Researcher: The target is a cupin domain-containing protein from Bacillota: MEIVKKEHFFDGAGHVIFKHLLTNEQLNEKCRVYAEVTLEPGCEIGYHVHHGDAETFYILSGEGEFNDNGTVRIIKKGDVTYTPSNVGHSLINKGSANLVLMALIIYD

The starting binder is a nanobody, numbered sequentially rather than by an antibody scheme: QLQLVESGGGLVQAGGSLRLSCTASGSGYIMGWFRQGPGKEREFVAVITVSGGSTYYVDSVKGRFTISRDNAKNTLYLQMNSLKSEDTAVYYCAAYEAGEYGFPYWGKGTRVTVSS

Here is the predicted structure of the unmutated complex.
């Protein structure tokens, strides 16, 4: 398990905290990312497009403003997002509590 | 810091073929190709996993382009067949490690010109 902090992730506000749950060997090219992600208040995963992979967020606690290919909505505990290849998305925590989610990126 | 060096670009007639290469200074990277045509935004072309077991292509090149790699040489290839004038672009090698988002590593590009 490795904890990584990325500043201005995809040109987003603040930082993103990743807890990578599997080693690269354990991922075994079956998926790109399996991580618990924390966005502290004001922090953002900046807008980006997936190429040859798809990403799912599963929200564990808190809430965030999710941009789904240009359409903005609020996501909260229990919600699931899915962003396929060639589609973009972003997520920002505009609240006062930590936003915690599971991220899974699967290769096409 | 990973370095990526492209080669193999040049002038080719429509319908022709060209093979691009990209030599990496290290191993263990997922690697891919992007391109930027005149007056256009940079666009994704293809990506291949470290083992070469999985590949993905943008629709406009499927059936014409083949991405491959030789891990003993840390070299990525793009075989471009049935070239069209719209394939004219600067082609960029790009790479990332598992667990990274996006493509943080880029080459300087190699120019491909397809003439009619």
């Amino acid at each position: 398990m490795e904890i990584v902090k990325k500043e201005h992730f995809f040109d987003g506000a603040g930082h993103v905290i990743f807890k990578h749950l599997l080693t690269n060997e354990q991922l075994n090219e079956k998926c790109r990312v399996y991580a618990e992600v924390t966005l502290e208040p004001g922090c953002e995963i900046g807008y980006h497009v997936h190429h040859g992979d798809a990403e799912t967020f599963y929200i564990l606690s808190g809430e965030g403003e999710f941009n789904d290919n240009g359409t903005v909505r609020i996501i909260k505990k229990g919600d699931v997002t899915y962003t396929p290849s060639n589609v973009g998305h972003s997520l920002i925590n505009k609240g006062s509590a930590n936003l915690v989610l599971m991220a899974l990126i699967i290769y096409d | 810091q990973l370095q990526l060096v492209e080669s193999g670009g040049g002038l080719v007639q429509a319908g022709g073929s060209l093979r691009l290469s990209c030599t990496a200074s290290g191993s263990g990277y997922i690697m891919g190709w992007f391109r930027q045509g005149p007056g256009k935004e940079r666009e994704f072309v293809a990506v291949i996993t470290v083992s070469g077991g999985s590949t993905y292509y943008v629709d406009s090149v499927k059936g014409r382009f083949t991405i491959s790699r030789d891990n003993a040489k840390n070299t990525l290839y793009l075989q471009m067949n049935s070239l069209k004038s719209e394939d004219t672009a600067v082609y960029y090698c790009a790479a990332y490690e598992a667990g990274e988002y996006g493509f943080p590593y880029w080459g300087k590009g190699t120019r491909v010109t397809v003439s009619s």

Where do they meet?

Modeller: The binder's Y101 lies among target residues F9, F10, F18, V33 and I105, while the surrounding backbone hydrogen-bonds to target R32. Binder V50 and S51 meet the target's loop residue E29, and binder F34, F44 and Y56 gather around target H51. These structures, and every gain, loss or tie, are computed rather than measured.

Researcher: Binder S51 hydrogen-bonds to target E29 through backbone and side chain. What does S51Q do?

Modeller: Predicted binding is about unchanged, so the parent stays. Glutamine keeps the backbone bond and rests against E29, perhaps offsetting the lost side-chain bond.

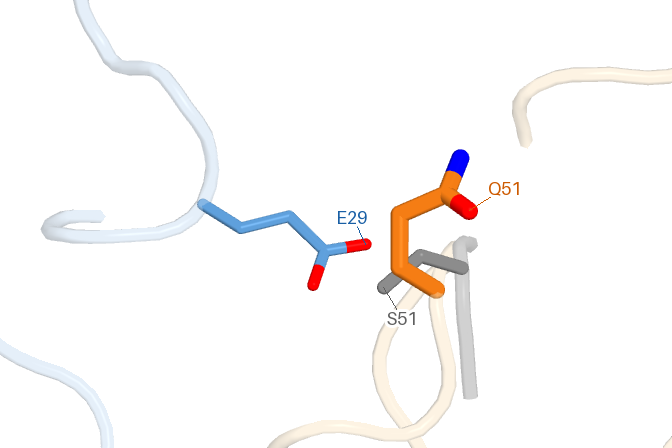
S51Q beside target E29, with the old side chain gray, the new one orange and target residues blue. The close-ups each come from a single predicted structure, whose polar contacts are dashed; the text follows the consensus of the predictions, so the two can differ.

Researcher: And I30T, where isoleucine only grazes target Y107?

Modeller: A large predicted gain makes this the parent. Threonine also just grazes Y107, although binder T49 now lies against it. That contact appeared with S51Q too, so the contacts don't explain the gain.

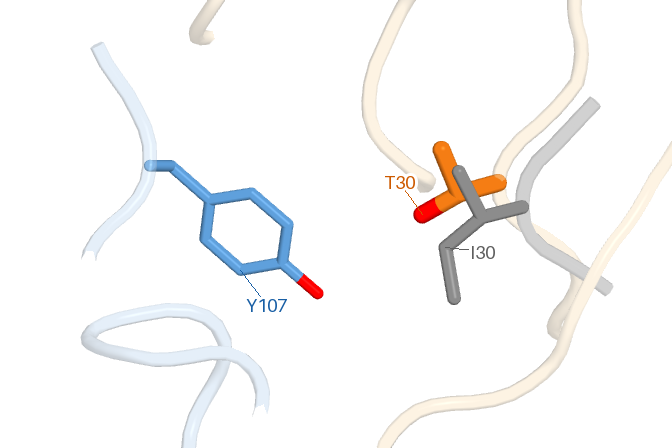
I30T near target Y107.

Researcher: Binder G99 shares a backbone hydrogen bond with target R32. How does G99E fare?

Modeller: It comes out far behind in the prediction, with no reliable placement. Glutamate's charge or bulk may be hard to accommodate here.

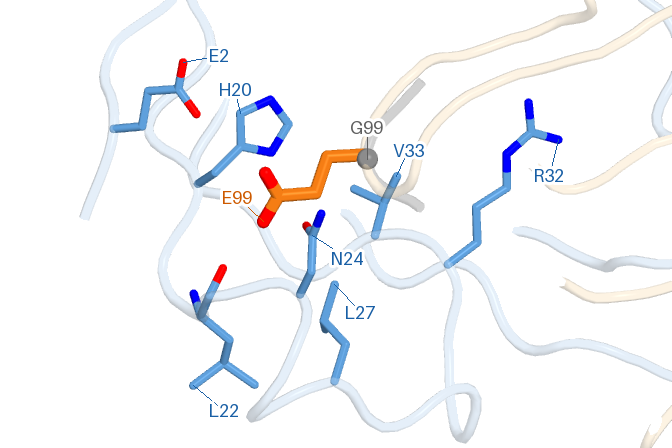
G99E among target H20, L22, N24 and R32.

Researcher: What about Y96K, replacing a ring that rests on target R32?

Modeller: The modelled interaction gets much weaker, and the binding geometry becomes uncertain. Lysine would put a positive charge beside arginine, probably a poor exchange for aromatic packing.

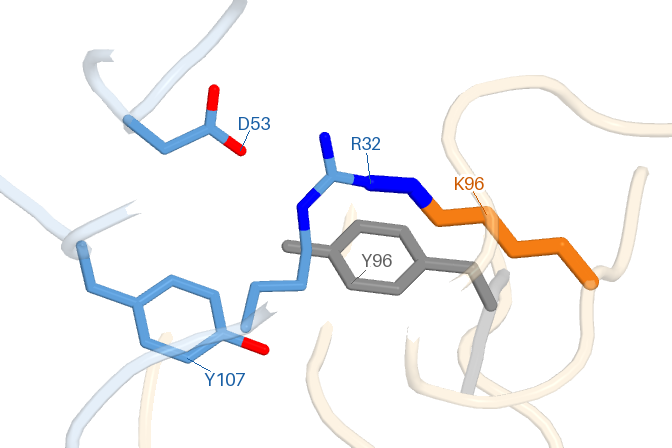
Y96K with target R32, D53 and Y107.

Researcher: And G99F, at the glycine bonded to target R32?

Modeller: It is predicted to impair binding. Phenylalanine reaches target H20, T23 and N24, but the backbone bond disappears, suggesting that the ring displaces the loop.

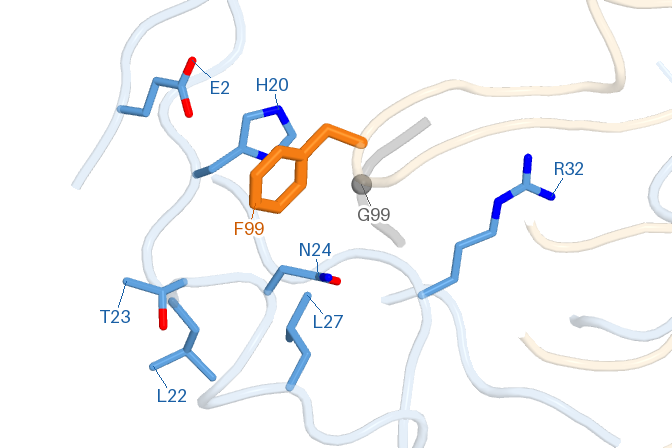
G99F among target H20, T23, N24 and R32.

Researcher: Binder A98 touches target N24. What happens with A98L?

Modeller: It comes out ahead in the prediction and becomes the parent. Leucine contacts target N24, L27, E29 and Y107, and its backbone bonds to N24. Binder Y96 also gains a hydrogen bond to Y107. The larger hydrophobic side chain seems to fill space that alanine left empty.

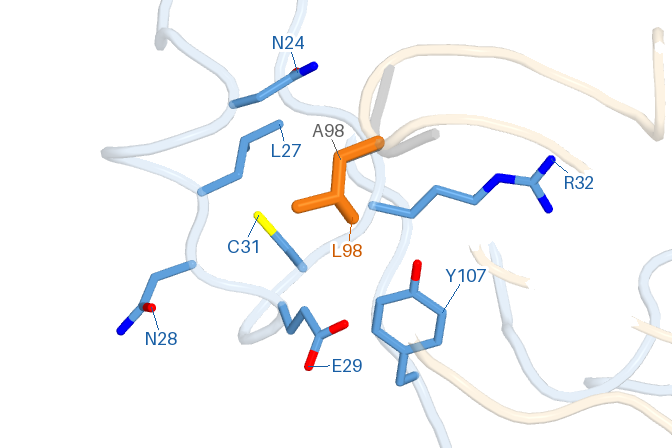
A98L among target N24, L27, E29 and Y107.

Researcher: S51I+L98S changes that leucine and the serine bonded to target E29. What follows?

Modeller: A large predicted loss, without a dependable pose. Losing serine's hydroxyl at 51 or leucine's packing at 98 could matter, but their effects can't be separated.

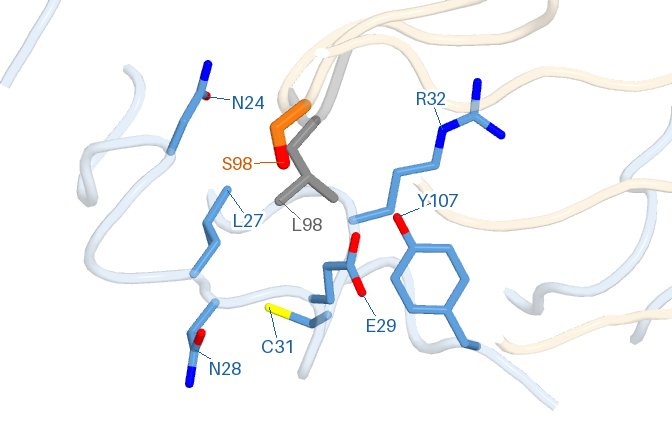
L98S among target N24, L27, E29 and Y107.

Researcher: Binder E97 hardly reaches target N24. What about E97G?

Modeller: It is predicted to impair binding severely, and no convincing complex emerges. So slight a contact doesn't explain that, though glycine might make the binding loop too flexible.

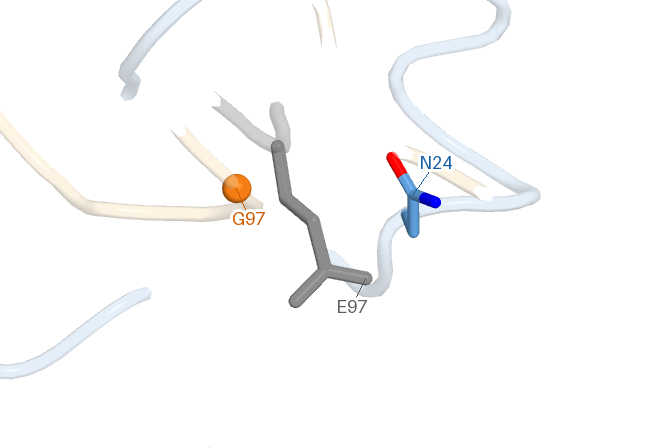
E97G near target N24.

Researcher: Binder Y101 occupies the target's phenylalanine-rich patch and hydrogen-bonds to target E55. How does Y101L compare?

Modeller: The modelled interaction gets far weaker. Leucine touches the same hydrophobic residues but loses E55, and binder Y96 loses its bond to target Y107. Hydrophobicity alone apparently can't replace tyrosine's size and hydroxyl.

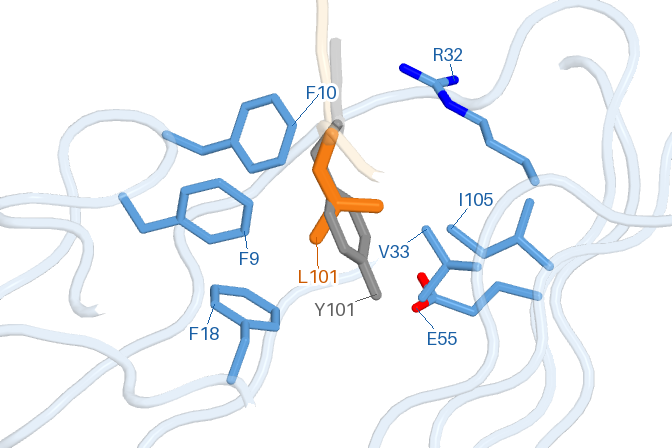
Y101L with target F9, F10, F18 and E55.

Researcher: Binder Y56 contacts target H51, G52 and S85, and G99 has its backbone bond to target R32. What does Y56H+G99N do?

Modeller: The pair is predicted to improve binding and is carried forward. Histidine sits against H51 and G52 and hydrogen-bonds to target S85 and N86. Asparagine preserves the R32 bond, touches target H20, and bonds to target N24 and the L22 backbone. Binder Y101 loses target E55. The added polar contacts may help, but this design alone can't assign credit.

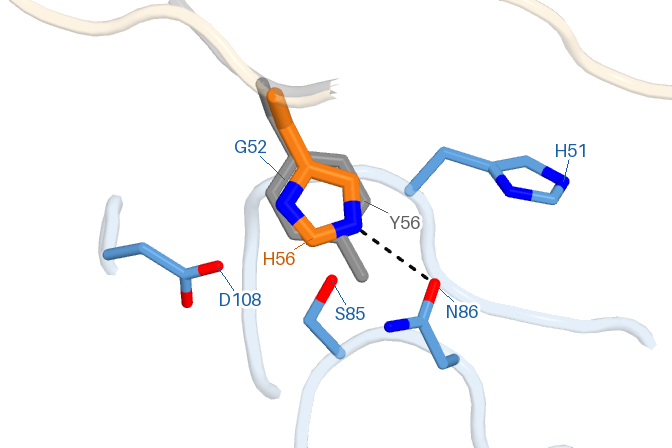
Y56H with target H51, G52, S85 and N86.

Researcher: And S51H, at the serine bonded to target E29?

Modeller: It falls far behind the parent in the prediction. Histidine keeps the backbone bond and leans on E29, as the tolerated glutamine did, so contacts alone don't explain it. A rigid ring may fit less easily.

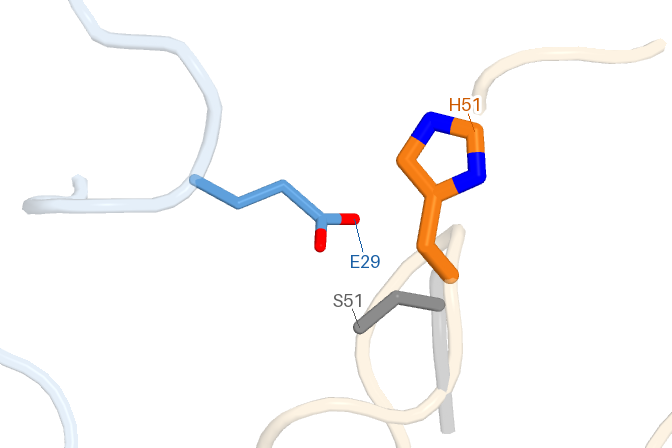
S51H beside target E29.

Researcher: Binder Y96 rests on target R32 and bonds to target Y107. What about Y96F?

Modeller: That brings a predicted loss. Phenylalanine retains the R32 packing but can't make the hydrogen bond, which suggests the hydroxyl contributes.

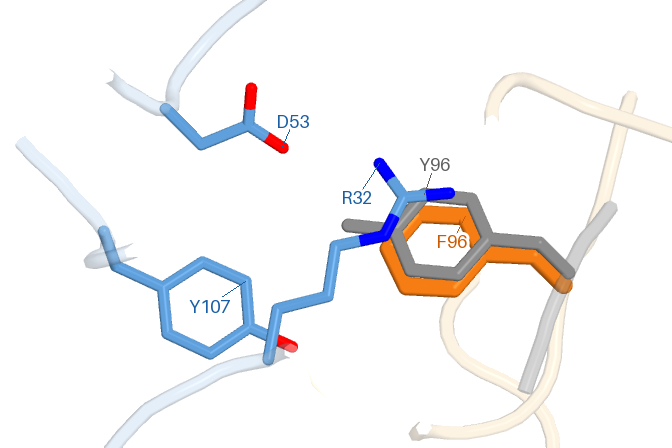
Y96F with target R32, D53 and Y107.

Researcher: H56Y restores tyrosine where histidine bonds to target S85 and N86. Does it matter?

Modeller: The prediction is roughly level, and the parent keeps histidine. Tyrosine bonds to S85 but not N86. Either ring seems adequate, which points to G99N as the source of the pair's gain.

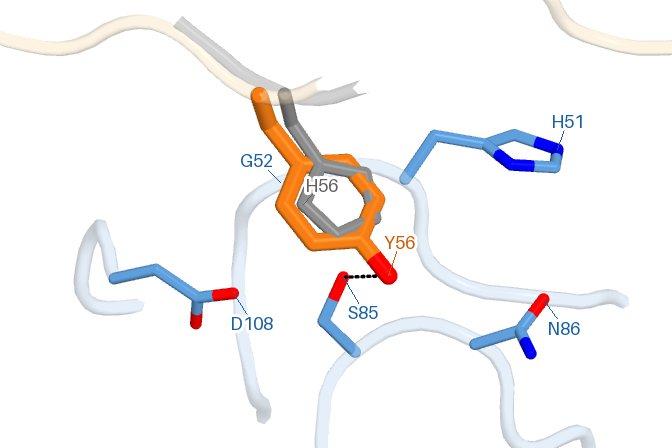
H56Y with target H51, G52, S85 and N86.

Researcher: Y96K+G102V changes the ring contacting target R32 and Y107, plus a glycine whose backbone bonds to R32. What is the result?

Modeller: Predicted binding drops sharply, with no trustworthy pose. Y96K alone already did that in an earlier parent, so valine's effect remains unknown.

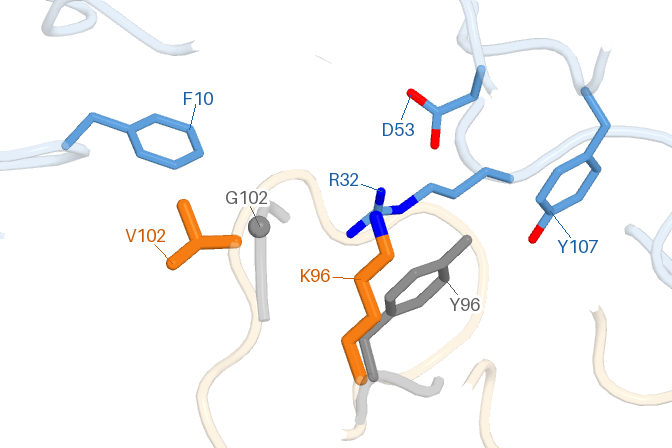
Y96K+G102V laid onto the parent's pose, with target F10, R32, D53 and Y107.

Researcher: In this parent, binder Y101 sits in the hydrophobic patch and bonds to target H20. How does Y101L fare here?

Modeller: Again there is a large predicted loss. Leucine retains only target F9 and F18. In both parents, it probably fills the patch less well and offers no polar tip.

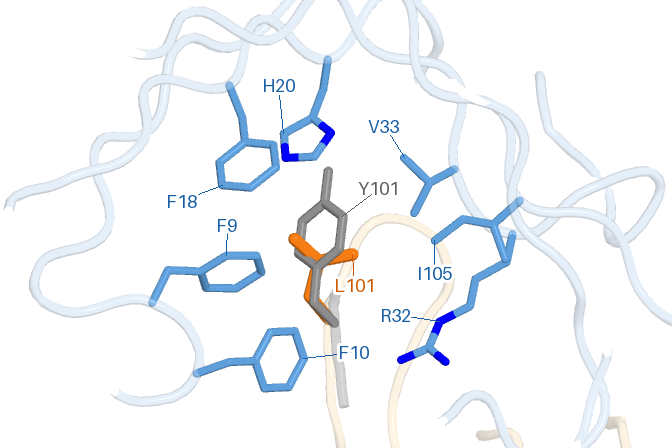
Y101L with target F9, F10, F18 and H20.

Researcher: What of Y96I, at the tyrosine contacting target R32 and Y107?

Modeller: The modelled interaction weakens greatly. Isoleucine scarcely reaches R32, the Y107 bond is gone, and binder L98 loses its backbone bond to target N24. Given phenylalanine's milder loss, a flat ring against arginine appears important.

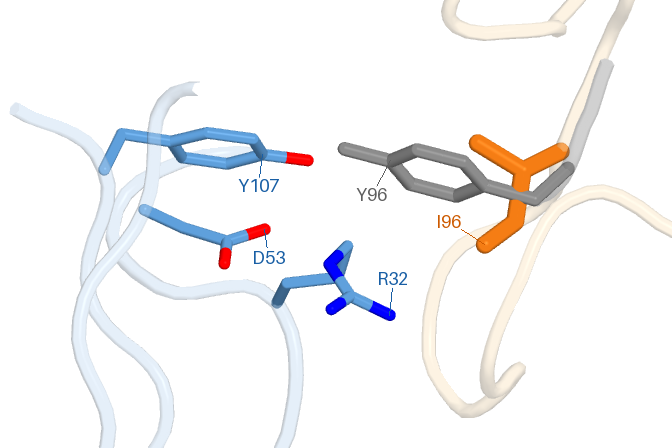
Y96I with target R32, D53 and Y107.

Researcher: Binder V50 bonds through its backbone to target E29, and L98 nestles among target N24, L27, E29, R32 and Y107. What does V50K+L98Y do?

Modeller: It comes out far behind in the prediction. Lysine only brushes N24 and E29, while tyrosine packs against N24 alone, and both positions lose their backbone bonds. Tyrosine may be too bulky, but either mutation could be responsible.

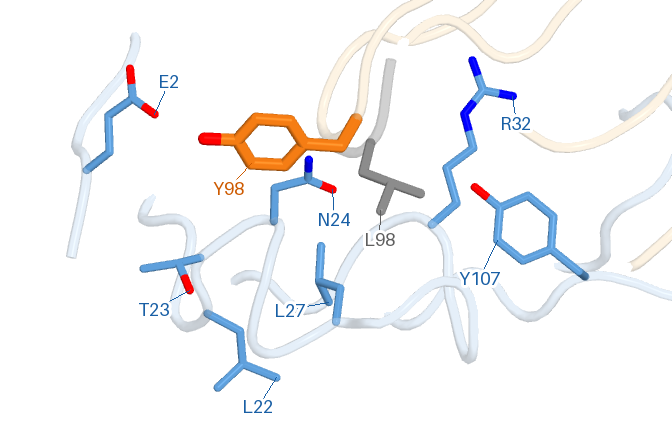
L98Y among target N24, L27, R32 and Y107.

Researcher: Which design ranks highest overall?

Modeller: I30T+Y56H+A98L+G99N, which has a confidently modelled interface and is far ahead of the start in the prediction: QLQLVESGGGLVQAGGSLRLSCTASGSGYTMGWFRQGPGKEREFVAVITVSGGSTHYVDSVKGRFTISRDNAKNTLYLQMNSLKSEDTAVYYCAAYELNEYGFPYWGKGTRVTVSS

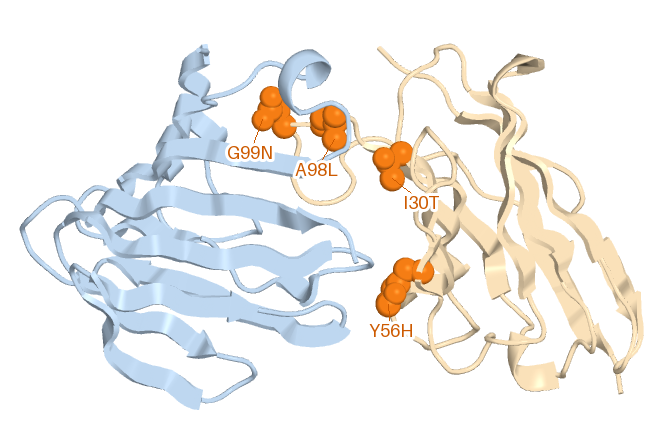
The whole final complex, with the target pale blue, the binder pale orange and side chains differing from the start as orange spheres.

Researcher: What does this target want from a binder?

Modeller: The predictions favor an interface built around binder positions 96 to 102, with backbone hydrogen bonds to target R32. They prefer tyrosine at 96, its ring against R32 and its hydroxyl toward target Y107, and tyrosine at 101 in the hydrophobic patch. Leucine suits 98, between target L27 and Y107, while asparagine at 99 adds polar contacts without sacrificing the backbone bond.

Elsewhere on the binder, they favor threonine at 30 for unclear reasons, accept histidine or tyrosine at 56, and support serine at 51 beside target E29, with glutamine tolerated in the starting design. They argue against lysine, isoleucine or even phenylalanine at 96, glycine at 97, glutamate or phenylalanine at 99, leucine at 101 and histidine at 51.